# Side-chain replacements in a nanobody designed against RusA

The target is the bacterial Holliday junction resolvase RusA.

Target sequence: MNEVKIIIFDIPPSNNKYMGNSHSFHEYRVEKQKWEWLVRSAIKKRPNRPFKKAEVIIEYFFGDRKRRDPDNYSGKFLLDGLTKCGILEDDSFENIQLNLKGNYDKKNPRTEITVKEVN

Starting nanobody sequence: DVQLVESGGGLVQPGGSLRLSCAASGFTSSLKIMGWFRQAPGKEREFIGAIVISIGKPYYAVSEKGRFTISRDNSKNTLYLQMNSLRPEDTAVYYCAANWVYIISNNPGDWDYWGQGTLVTVSS

Folding the sequences together gives this model.
């Protein structure tokens, strides 16, 4: 059973950051490209083939204790990156179960992504 | 270039303890992850666990039952595996592995560097 954990020392912005205006669209595209690159950089040694079915666990370690709601940290950029980099075959409901966790780590703010192949 | 050298293997009685060491040398400042695998006779290499060097956080294989502890001494570039309550089925060659990137995988093919291994034999 294949399993991989990826550590990225950054946290994607809240989904809310890109709502409601035209210059937000440019910022969204730039951020999407940044996160695709961050995921690619972490996955230089990917599995031989994409995981067809997987449990994906995203654990955010925030650098402060501000309130954050899970629906604003759905992992869209991360899931897109995992798919484009060949870790996931697709990120649809038929392909993945998604689990989101929030934590605190002032010294090492980061995102930990675990992809567990399932049958 | 990076070189990994394991030590501390040997013969131990069931119920005993051993601490394995893996000394890293060469261009070690770029290493991100160090970990342990083992290979019992006739079996594939099995992931035990790994540590993220920059934060010192250990991560263990799902199959690990809590008898083994991974730690690291940053000042010596040395990874440790403390093994307690050893059983005959723990008899294996134990390998140190390391990565340039922040990926921890149970697949041996996903690791950049390997040591030569140290033999642990658990027998009366």
């Amino acid at each position: 059973m294949n399993e991989v954990k990826i550590i990225i020392f950054d946290i994607p912005p809240s989904n809310n950051k890109y709502m409601g205006n035209s210059h937000s669209f440019h910022e969204y595209r730039v951020e999407k490209q940044k996160w695709e690159w961050l995921v690619r950089s972490a996955i230089k040694k990917r599995p031989n083939r994409p995981f067809k079915k997987a449990e994906v666990i995203i654990e955010y370690f925030f650098g402060d204790r501000k309130r954050r709601d899970p629906d604003n940290y759905s992992g869209k950029f991360l899931l897109d990156g995992l798919t484009k980099c060949g870790i996931l075959e697709d990120d649809s409901f038929e392909n993945i179960q998604l689990n989101l966790k929030g934590n605190y780590d002032k010294k090492n703010p980061r995102t930990e992504i675990t992809v567990k192949e399932v049958n | 270039d990076v070189q990994l050298v394991e030590s501390g293997g040997g013969l131990v009685q069931p119920g005993g303890s051993l601490r394995l060491s893996c000394a890293a040398s060469g261009f070690t400042s770029s290493l991100k992850i160090m970990g342990w695998f083992r290979q019992a006779p006739g079996k594939e290499r099995e992931f035990i666990g790994a540590i993220v060097i920059s934060i010192g956080k250990p991560y263990y294989a799902v199959s690990e039952k809590g008898r083994f502890t991974i730690s690291r001494d940053n000042s010596k570039n040395t990874l440790y595996l403390q093994m307690n309550s050893l059983r005959p089925e723990d008899t294996a060659v134990y390998y140190c592995a390391a990565n340039w990137v922040y990926i921890i995988s149970n697949n041996p093919g996903d690791w950049d560097y390997w040591g030569q291994g140290t033999l642990v034999t658990v027998s009366s």

All structures and outcomes here come from computed predictions, and none has been measured.

## 1. D110S

The D110S variant is predicted to bind more weakly than the starting nanobody, which remains the template, the best design so far. In the binder's CDR3 loop, D110 only grazes target K45, and serine keeps no steady contact. Binder S105 gains a hydrogen bond to the backbone of target E3, but apparently this does not compensate.

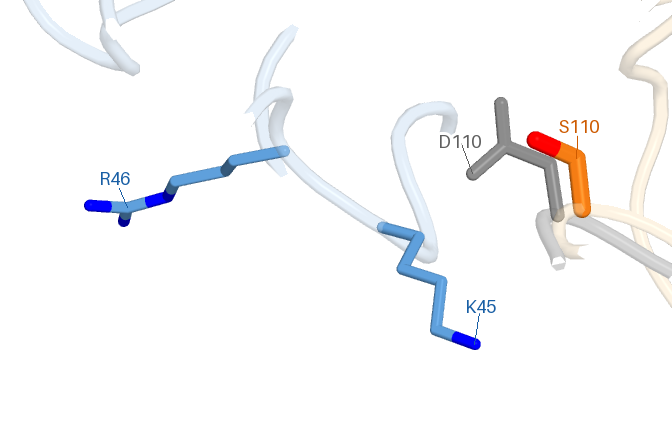
D110S beside target K45 and R46, with the old side chain in gray, the new one in orange and target residues in blue. Here and below, any dashes link polar atoms that lie close in one sampled model; some don't hold up in repeat predictions, and the text doesn't count them.

## 2. D110L

Relative to the template, D110L strengthens the predicted association. Where aspartate only brushes target K45, leucine lies against K45, R46 and P47. Lysine and arginine carry their charges on long hydrocarbon stems, which, with a proline ring, can offer a nonpolar surface. The binder's S105 hydrogen bond appears here too, but it also accompanies D110S, so packing is the likelier source of the gain. D110L is carried forward.

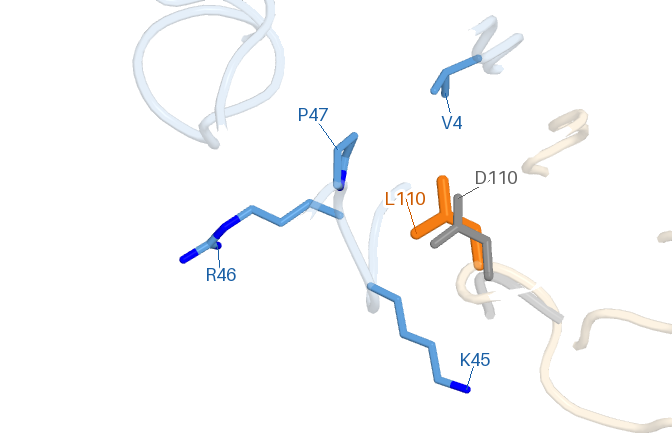
D110L with target V4, K45, R46 and P47.

## 3. I55D

With I55D, binding is expected to be far poorer, and the template stands. In CDR2, I55 rests on target F9, N108 and R110, whereas aspartate scarcely reaches N108. The salt bridge from binder K57 to target E112 also disappears, although binder Y59 and V101 gain contacts with target I7 and A42, respectively. A plausible cost is that a charged group sheds water without finding a partner.

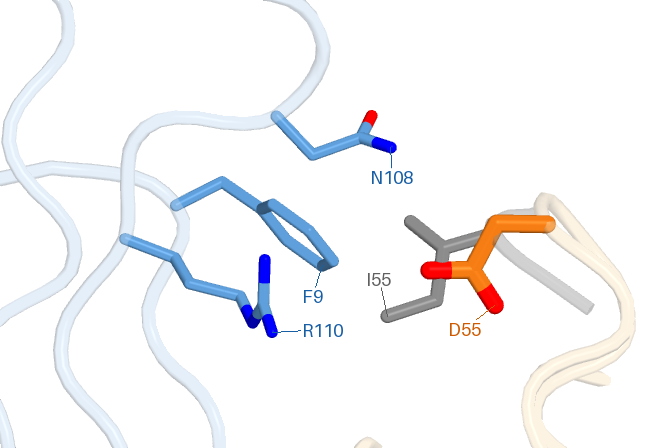
I55D with target F9, N108 and R110.

## 4. Y59G

The Y59G design is modelled as a far weaker binder than the template and is set aside. Y59, in CDR2, lies against target K5 and E112 and hydrogen-bonds to the latter. Glycine has no side chain to do either job and may also loosen the backbone. The variant cannot be placed reliably on the target, so this reading rests on the tyrosine's contacts alone.

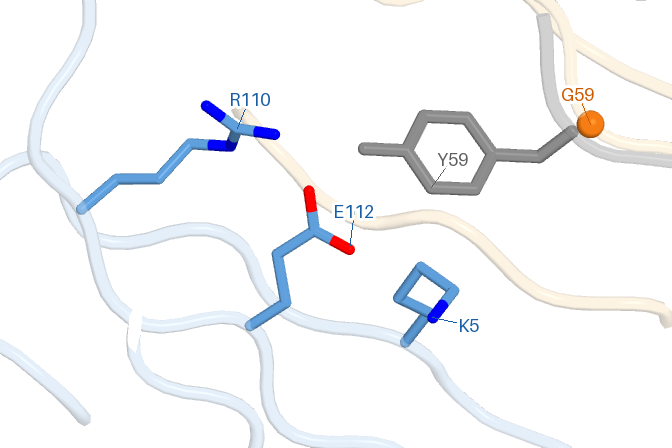
Y59G laid onto the template's pose, with target K5, R110 and E112.

## 5. I103L

Compared with the template, I103L improves the computed association. In CDR3, I103 contacts target A42 and I43. Leucine keeps I43 and trades A42 for V4 on a target strand, while binder V101 picks up A42. The two side chains are equal in size but branch differently, so a better fit is possible, though these contacts do not establish the cause. I103L joins D110L in the template.

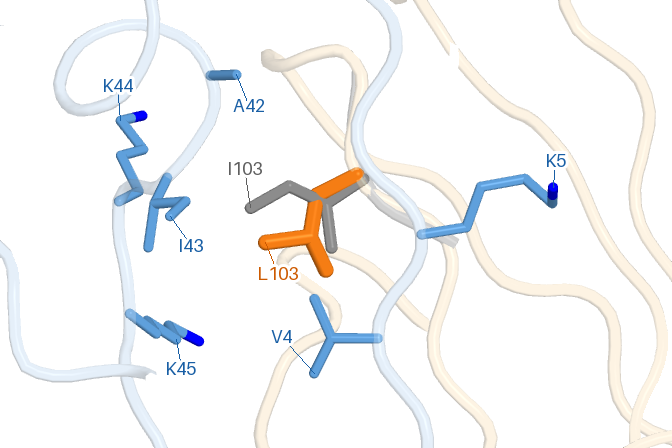
I103L among target V4, K5, A42 and I43.

## 6. I104L

If I104L is made, binding is predicted to be poorer, so the template keeps isoleucine. Both versions of this CDR3 residue press against target K5 and share a backbone-to-backbone hydrogen bond with it. The contacts do not explain the loss. Notice that the same replacement has opposite predicted effects at neighboring positions.

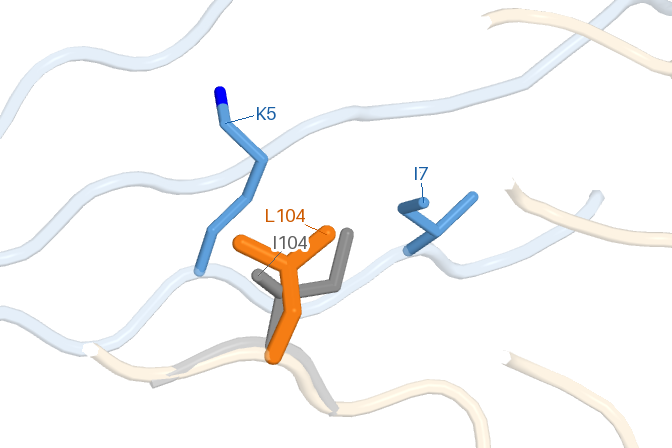
I104L with target K5 and I7.

## 7. W100T

The W100T variant is a stronger predicted binder than the template. The large tryptophan in CDR3 leans on target K44, while the small threonine forms a hydrogen bond with it. Binder L110 also regains contact with target P47, which had lapsed in the template. The benefit could come from the polar contact or from shedding bulk, and this design alone cannot separate them. W100T is carried forward.

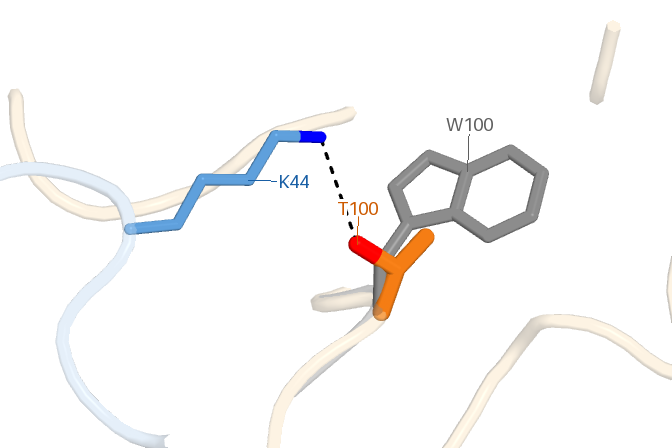
W100T beside target K44.

## 8. L103F

Relative to the template, L103F greatly weakens the modelled association and is not kept. Binder L103 fits against target V4 and I43, but with phenylalanine no trustworthy bound arrangement emerges. Both residues are hydrophobic, which suggests that the larger, rigid ring is too much for the available space.

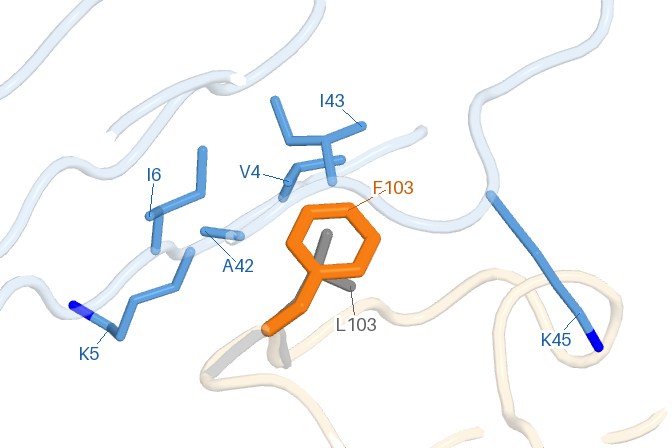
L103F laid onto the template's pose, near target V4, I6, A42 and I43.

## 9. T100S

With T100S, binding is expected to be comparable, and the template retains threonine. Serine makes only glancing contact with target K44, in place of threonine's hydrogen bond. Since that loss has little apparent cost, the earlier gain at binder position 100 probably owes more to removing tryptophan than to adding the bond.

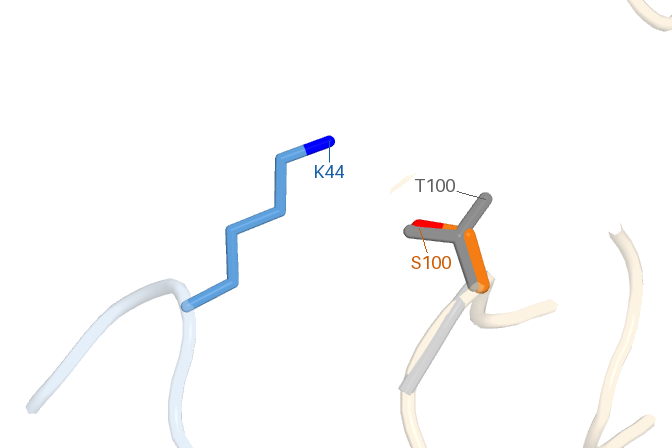
T100S beside target K44.

## 10. S105Y

The S105Y design is predicted to bind far more weakly than the template and is dropped. In CDR3, S105 hydrogen-bonds to the backbone of target E3 and sits against V4. The tyrosine variant has no dependable placement. Tyrosine also has a hydroxyl, but carries it beyond a bulky ring, which probably prevents such a close approach.

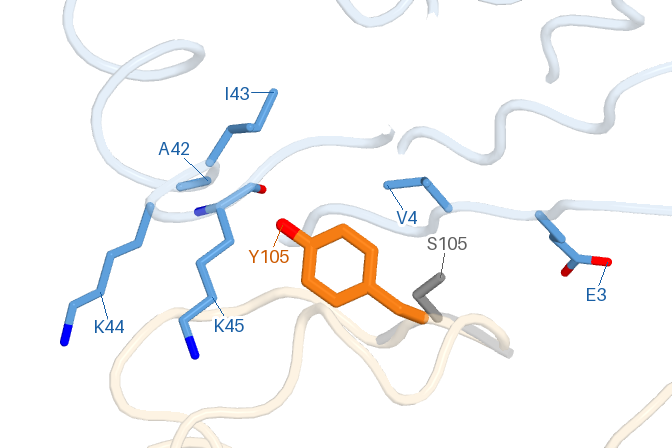
S105Y laid onto the template's pose, near target E3, V4, I43 and K45.

## 11. I55N

Against the template, I55N leaves the predicted association about the same, so isoleucine stays. Asparagine keeps contact with target N108 but gives up F9 and R110. Binder K57 loses its salt bridge to target E112 and settles against R110, while binder Y59 gains target I7.

Compare I55D, which loses the same salt bridge and much the same packing. Aspartate and asparagine are similar in shape, so the negative charge is the likelier problem there, even with the target's positive R110 nearby.

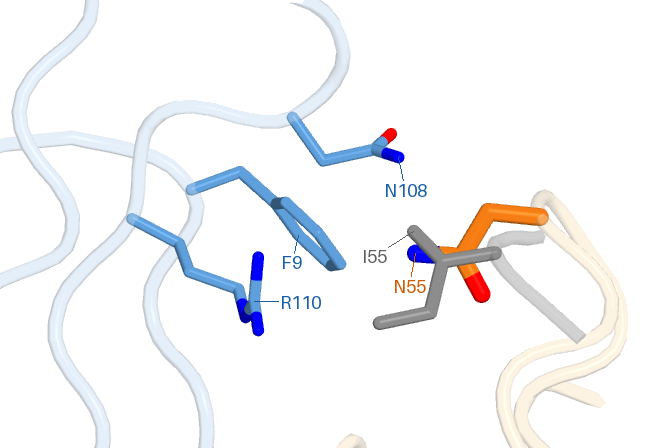
I55N with target F9, N108 and R110.

## 12. Y102W

If Y102W is made, the computed binding is far poorer, and the template is unchanged. In CDR3, Y102 forms a backbone-to-backbone hydrogen bond with target I7 and nestles against I7 and F9. Tryptophan yields no reliable complex. Its broader ring system may fit badly and disturb the backbone pairing.

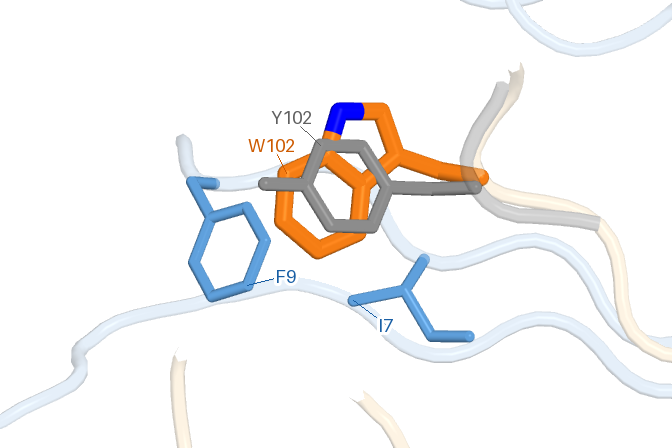
Y102W laid onto the template's pose, with target I7 and F9.

## 13. L103V

The L103V variant is about equal to the template in predicted binding, and leucine is retained. Valine touches target I43 but not V4, and binder V101 loses target A42. Both contacts gained with I103L thus vanish at little cost, so they do not explain leucine's advantage over isoleucine. Branching next to the backbone is no explanation either, since valine and isoleucine share it.

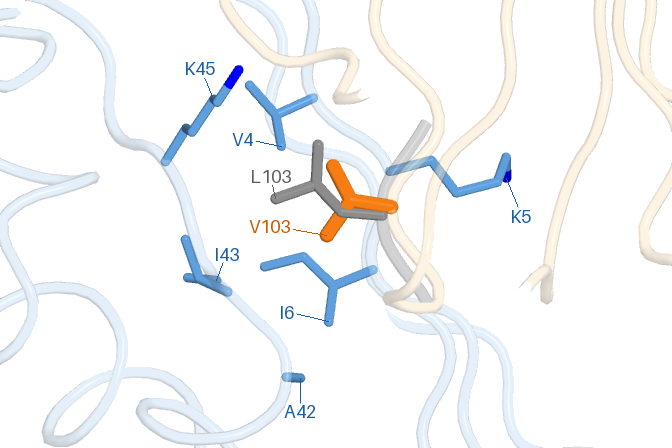
L103V among target V4, I6, A42 and I43.

## 14. S105R

Relative to the template, S105R sharply weakens the predicted association and is discarded. Serine tucks against target V4 and bonds to the E3 backbone, whereas the arginine variant cannot be positioned with confidence. A positive charge might seem suited to target E3, but arginine and tyrosine fare alike despite their different chemistry, which points to a size limit.

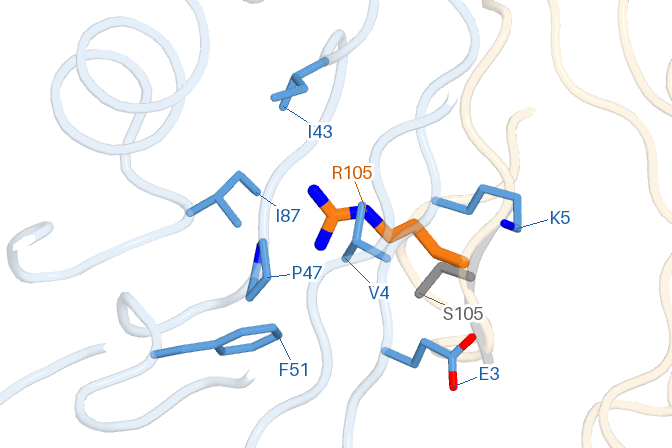
S105R laid onto the template's pose, near target E3, V4, I43 and P47.

## 15. Y59K

With Y59K, binding is expected to be much poorer, so tyrosine remains. Lysine could in principle pair with target E112, but no credible bound structure results. It lacks the ring that tyrosine sets against target K5 and E112, and may be repelled by K5. Together with Y59G, this suggests a need for tyrosine's ring, its hydroxyl or both.

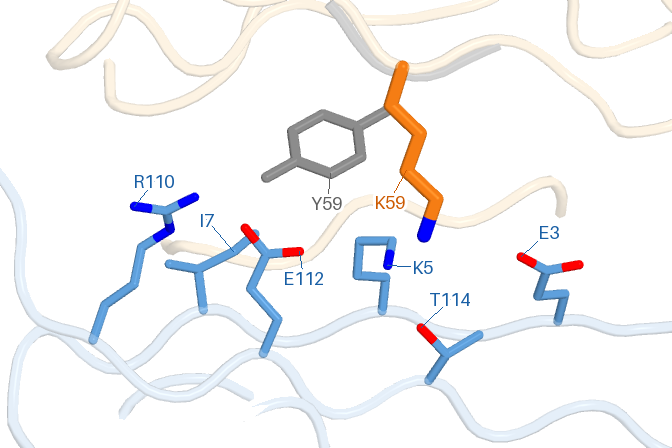
Y59K laid onto the template's pose, near target K5, I7, R110 and E112.

## The final design and what RusA wants from a binder

The best design overall carries W100T, I103L and D110L. It is predicted to bind far better than the starting nanobody, and its interface is modelled with confidence.

Final sequence: DVQLVESGGGLVQPGGSLRLSCAASGFTSSLKIMGWFRQAPGKEREFIGAIVISIGKPYYAVSEKGRFTISRDNSKNTLYLQMNSLRPEDTAVYYCAANTVYLISNNPGLWDYWGQGTLVTVSS

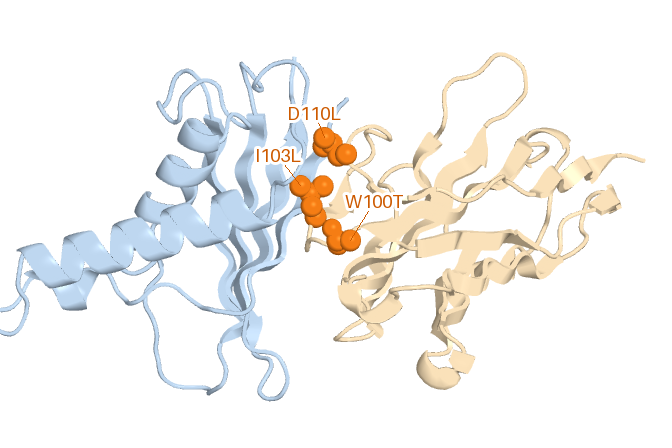
The final complex, with the target in pale blue, the binder in pale orange and side chains that differ from the start as orange spheres.

CDR3 carries most of the modelled interface. Binder Y102 and I104 pair their backbones with target I7 and K5, and binder S105 and N106 extend the hydrogen bonding toward the target's N terminus. Along this stretch, the predictions favor tyrosine at 102, leucine or valine at 103, isoleucine at 104 and a small serine at 105.

Facing the target loop from K44 to P47, they favor threonine or serine at binder position 100 and nonpolar leucine at 110. Binder D112, never varied, supplies salt bridges to target K44 and K45. In CDR2, they favor tyrosine at 59 and an uncharged residue, isoleucine or asparagine, at 55.

The predictions argue most strongly against extra bulk at binder positions 102, 103 and 105, a negative charge at 55, and giving up the tyrosine at 59.